# Side-chain swaps in a minibinder against a pentapeptide repeat protein

The target was a pentapeptide repeat-containing protein from Microcystis aeruginosa, possibly a single domain of it.

Target sequence: MANLTGAILINANFASVKLVGAKLVNADFTGVKIRDALNFSSADLTGAKFIDADVSMCDFRGANLTNVDFRGASLSGANLSSANTTGADFRGAHLENTIMPDGSRHE

Starting minibinder, 83 residues: SEEDVEYVVEDVDELVDDVNEVADEYLEDIKSERLRERIKEIVKDALKKYLKKGGRITKADMVAPVASAIVKAIQAIKEEEEQ

The site was a largely nonpolar surface, formed mostly by loops and bordered by charged residues. Helix 3 of the binder lay across it, with A64, S68, I70, V71 and I74 covering the target's L24, A27, F29, V32, I34, V17 and F14. Farther along that helix, Q75, K78 and E81 hydrogen-bonded to the target backbone, and K78 formed a salt bridge with target D36. The end of helix 1 and the loop after it met the target around S16 and K18, while helix 2 touched target I8 and A12.

All structures and effects on binding described here were computed rather than measured, and the predictions may be mistaken. Each step made one swap in the binder and was compared with the baseline, the best design up to that point.

## Helix 3 and the first loop

In the first step, K72→V ranked worse than the starting design. K72, on helix 3, had rested against target V32, whereas the variant could not be placed on the target with confidence. The long lysine side chain can lay its methylene groups on a nonpolar neighbor while keeping its charge in water. Valine may have lacked that reach, and its branching close to the backbone also suits a helix less well.

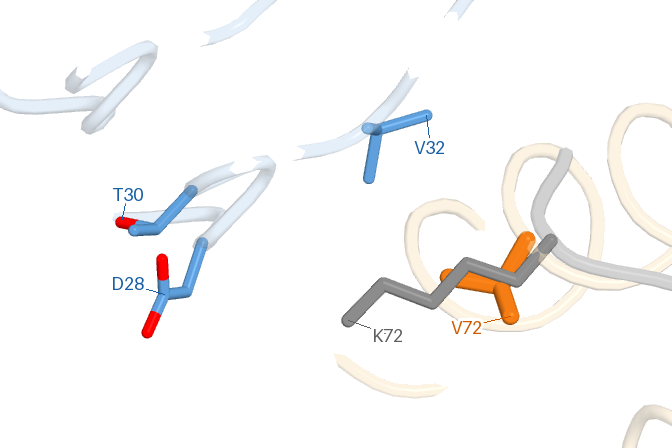
The K72→V swap near target D28, T30 and V32, with the old side chain in gray, the new one in orange and target residues in blue. Throughout, dashed lines are the polar contacts of just the one model drawn; a bond that most other predictions lack is treated as absent in the text.

D29→V also scored below the baseline. D29 sat in the loop between helices 1 and 2 and only grazed target S16, and no reliable binding geometry emerged with valine there. So slight a contact did not explain the decline. Aspartate often stabilizes turns, so the swap may have disturbed the shape of the loop.

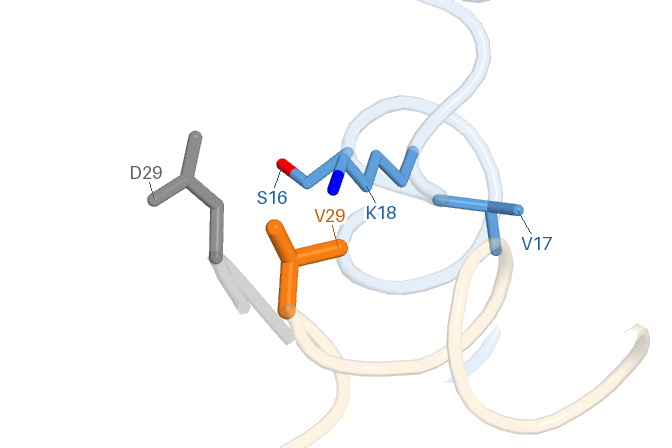
Binder position 29 in the D29→V swap, with target S16, V17 and K18.

## The rim of the interface

E25→L left the ranking about where it was, and the swap was not kept. At this position near the end of helix 1, glutamate and leucine each made only glancing contact with target K18. Elsewhere, binder R34 lost its contact with target I8. Position 25 appeared too peripheral for the choice between a charged and a nonpolar side chain to matter much.

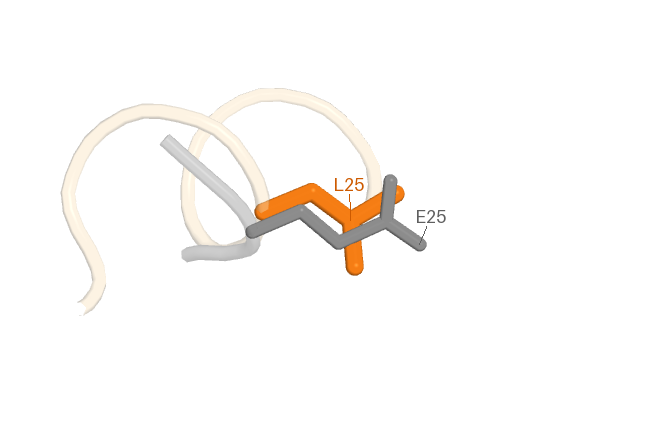
The E25→L swap, with no target residue near enough to be drawn.

The predicted effect of E80→Y was likewise neutral. E80, late in helix 3, had no persistent partner on the target. Tyrosine reached target L4 and hydrogen-bonded to T5, while the contact between binder R34 and target I8 again disappeared. The new interactions at the edge of the site brought no net gain, and E80 was retained.

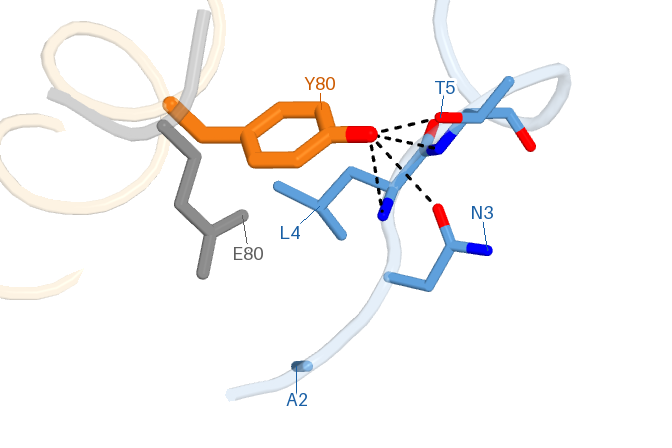
The E80→Y swap beside target A2, N3, L4 and T5.

Shortening an acidic loop residue, E28→D, scored about level with the baseline. E28 had lain against target K18 and formed a salt bridge with it. Aspartate keeps the charge with one less methylene group, but the modelled complex was too uncertain to show whether the bridge survived. The tie was therefore weak evidence that the two acids were interchangeable, and E28 stayed.

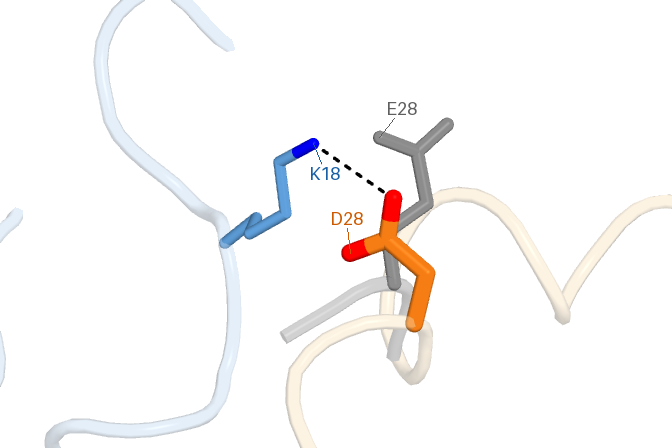
The E28→D swap and target K18.

## The nonpolar face of helix 3

I70→V was computed to be neither favorable nor unfavorable. Isoleucine had packed against target V17, which the smaller valine only brushed, and binder R34 no longer met target I8. A modest loss of nonpolar contact was apparently tolerated here, although it gave no reason to replace I70.

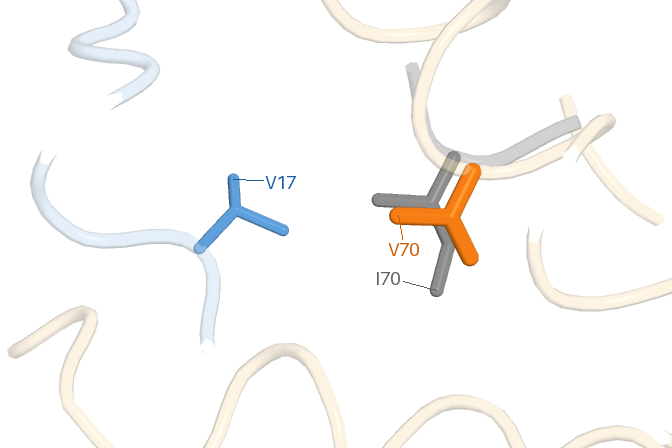
The I70→V swap opposite target V17.

With S68→A, the design again ranked about the same. Alanine sat against target F29 as serine had, while binder L35 lost contact with target A12. The serine hydroxyl seemed to matter little in this baseline, with either small side chain fitting beside the aromatic ring. S68 was kept.

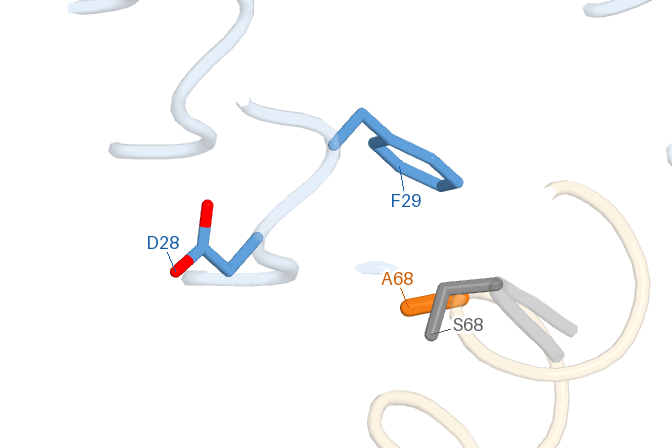
Binder position 68 in the S68→A swap, next to target D28 and F29.

The predicted effect of I74→E was negative. I74 had covered target F14 and V17, and the glutamate variant had no well-defined position on the target. A carboxylate pressed against these hydrocarbon side chains would give up water without gaining a charged partner, which probably accounted for the decline.

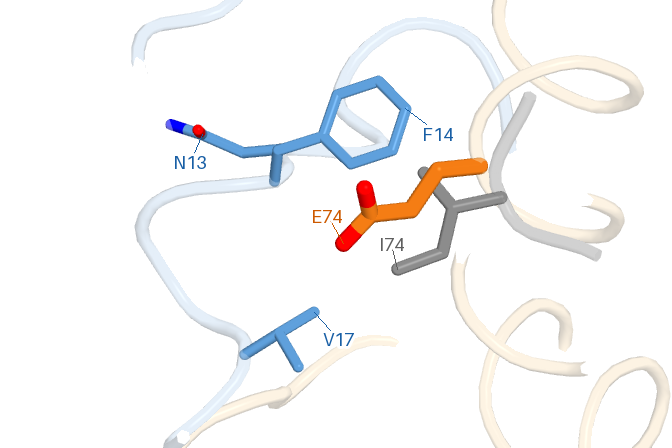
The I74→E variant laid onto the earlier design's pose, with target N13, F14 and V17.

## The first loop and the early part of helix 3

S32→K ranked worse. S32, in the loop leading into helix 2, had made no lasting contact with the target, and the placement of the lysine variant was uncertain, so contacts offered no explanation. Serine can cap the start of a helix, and losing such a role within the binder was one possibility.

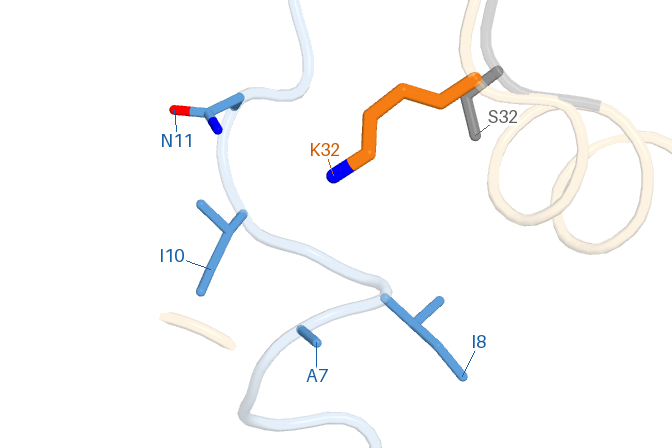
The S32→K swap near target A7, I8, I10 and N11.

V63→E scored far above the baseline and was carried forward. V63, early in helix 3, had only skimmed target K23. Glutamate made similarly light contact with K23 and also with L24, while binder I74 lost its contact with target V17. These small changes did not account for so large a gain. An acid may have been better suited than valine to an exposed position near a lysine, but no salt bridge was seen.

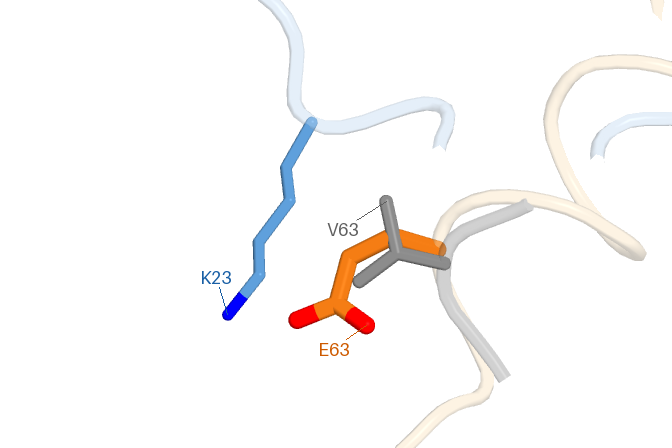
The V63→E swap beside target K23.

## Helix 2 and the loop before it

Against the new baseline containing E63, R38→W was computed to be strongly unfavorable. R38, on helix 2, had lain against target L9, and the tryptophan variant yielded no dependable model of the complex. Arginine can bend along a surface and leave its charge exposed. The rigid, bulky indole ring may have been unable to fit the same space.

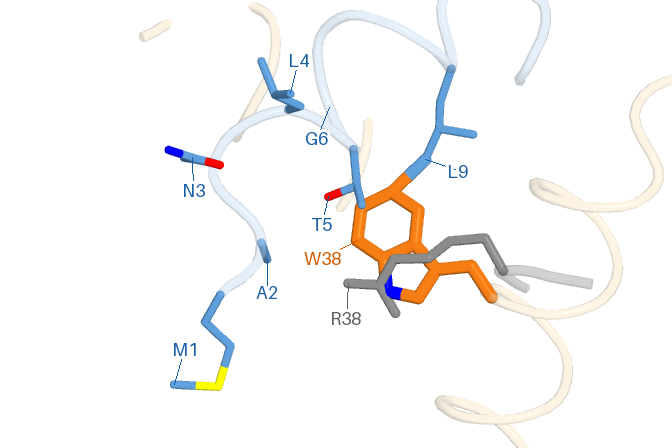
The R38→W swap with target residues M1 through G6 and L9.

I30→K scored below the baseline. Isoleucine at this loop position had packed against target S16, whereas lysine found no stable partner. The salt bridge from binder E28 to target K18 was also lost, as was the contact from binder L35 to target A12. This suggested that a nonpolar residue at position 30 helped seat the surrounding segment, and that the charged replacement loosened it.

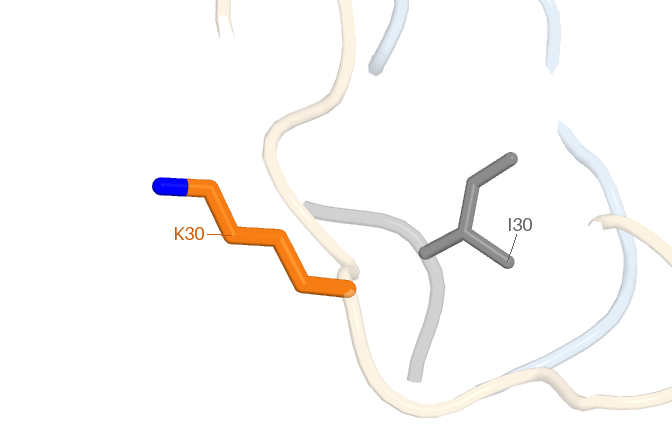
The I30→K swap, with the old binder laid onto the new pose and no target residue close enough to be drawn.

## The surface from target K18 to A27

Y26→L ranked better and joined E63 in the baseline. Y26, at the end of helix 1, had formed a backbone-to-backbone hydrogen bond with target K18 and rested against target L19. Leucine preserved the hydrogen bond, which needs no particular side chain, but gave up the L19 contact. Meanwhile, binder E63 came to lie against target A22. Removing the large ring may have let the neighboring part of helix 3 settle closer to the target.

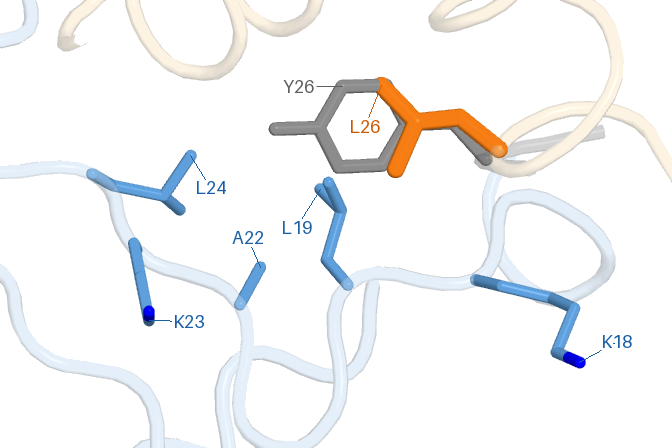
The Y26→L swap with target K18, L19, A22, K23 and L24.

For A64→F, the predicted effect was strongly negative. The alanine methyl group on helix 3 had nestled against target L24 and A27, and with phenylalanine the binder could no longer be positioned reliably. Although the surroundings were nonpolar, there was probably too little room for a ring where the helix approached the target so closely.

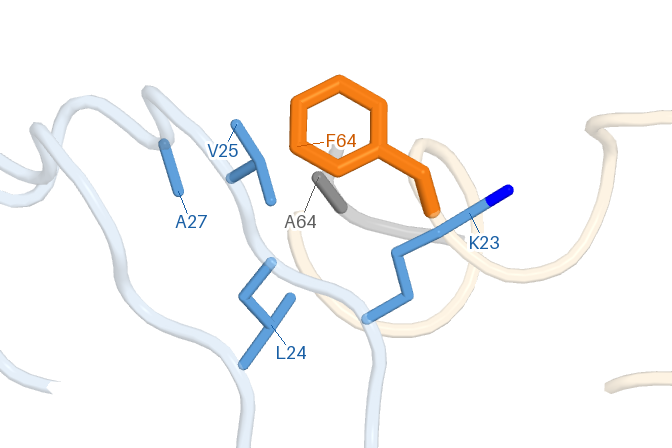
The A64→F swap facing target K23, L24, V25 and A27.

## The central patch and its edge at target S16

V71→L was computed to be favorable and was added to the baseline. Valine, in the middle of helix 3, had contacted target F14, F29, V32 and I34. Leucine kept both phenylalanines and exchanged V32 and I34 for V17 and L38, and binder S68 gained a hydrogen bond to the backbone of target D28. Leucine reaches farther than valine and is more compatible with a helix, so it plausibly fitted this hydrophobic patch better.

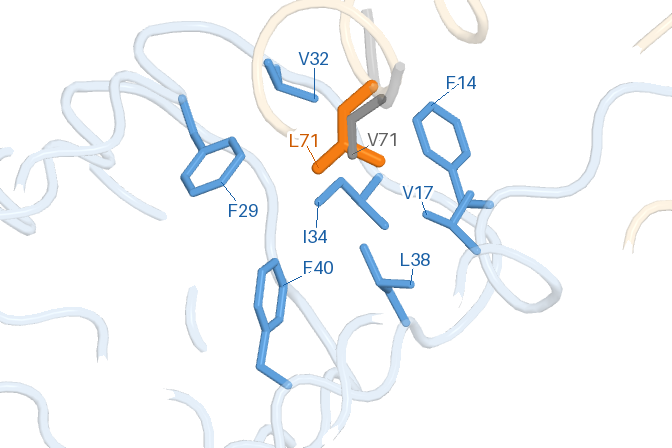
The V71→L swap among target F14, V17, F29, V32, I34, L38 and F40.

I30→M made no appreciable difference to the ranking, and I30 was retained. Methionine preserved the loop's contact with target S16, although the salt bridge between binder K78 and target D36 was lost. Taken with the lysine result, this suggested that position 30 preferred an uncharged, nonpolar side chain but tolerated some variation in shape.

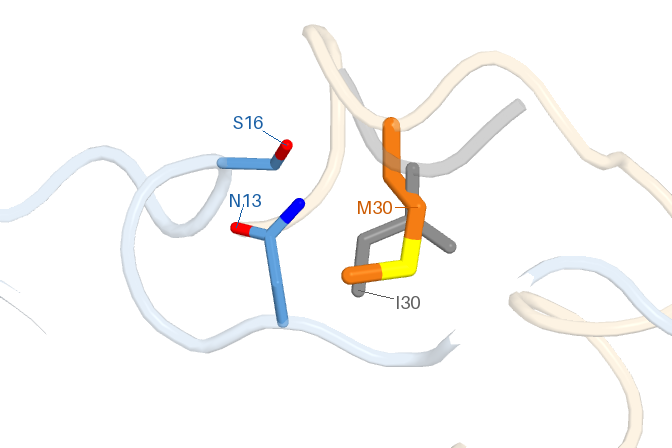
The I30→M swap near target N13 and S16.

## The resulting interface

The best design overall combined V63→E, Y26→L and V71→L. It ranked far better than the starting design, and its interface was predicted with confidence.

Final sequence: SEEDVEYVVEDVDELVDDVNEVADELLEDIKSERLRERIKEIVKDALKKYLKKGGRITKADMEAPVASAILKAIQAIKEEEEQ

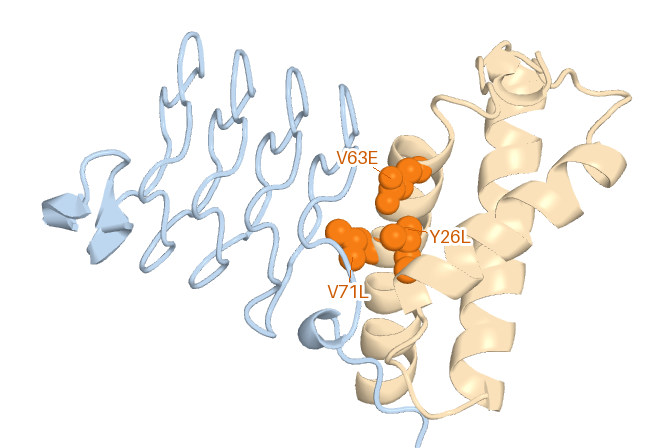
The whole final complex, with the target in pale blue, the binder in pale orange and the side chains that differ from the start as orange spheres.

## What the predictions favored at this site

The predictions favored a helix that presented nonpolar side chains of matched size to the target's hydrophobic surface. Binder L71 lay at the center, against target F14, V17, F29 and L38, flanked by I74 on target A12 and F14 and by I70 on target V17. Small residues suited position 64, facing target L24 and A27, and position 68, facing target F29. Outside helix 3, leucine was preferred to tyrosine at position 26, where the backbone bonded to target K18, and isoleucine or methionine served at position 30.

Long polar side chains suited the border. Glutamate at binder position 63 gave a large predicted gain and, in the final model, lay against target A22 and hydrogen-bonded to the backbone of K23. Lysine was preferred to valine at position 72, where it covered target V32 and bonded to the backbone of D28. Binder Q75 and K78 bonded to the backbone of target K33 and A12, respectively, and binder E28, K78 and E82 formed salt bridges with target K18, D36 and R35. The individual contributions of Q75, K78 and E82 were not tested.

Extra nonpolar surface at rim positions 25 and 80 brought no predicted benefit. The changes to avoid, according to the predictions, were large aromatic rings at positions 38 and 64, an acid at 74, lysine at 30 or 32, and valine in place of D29 or K72.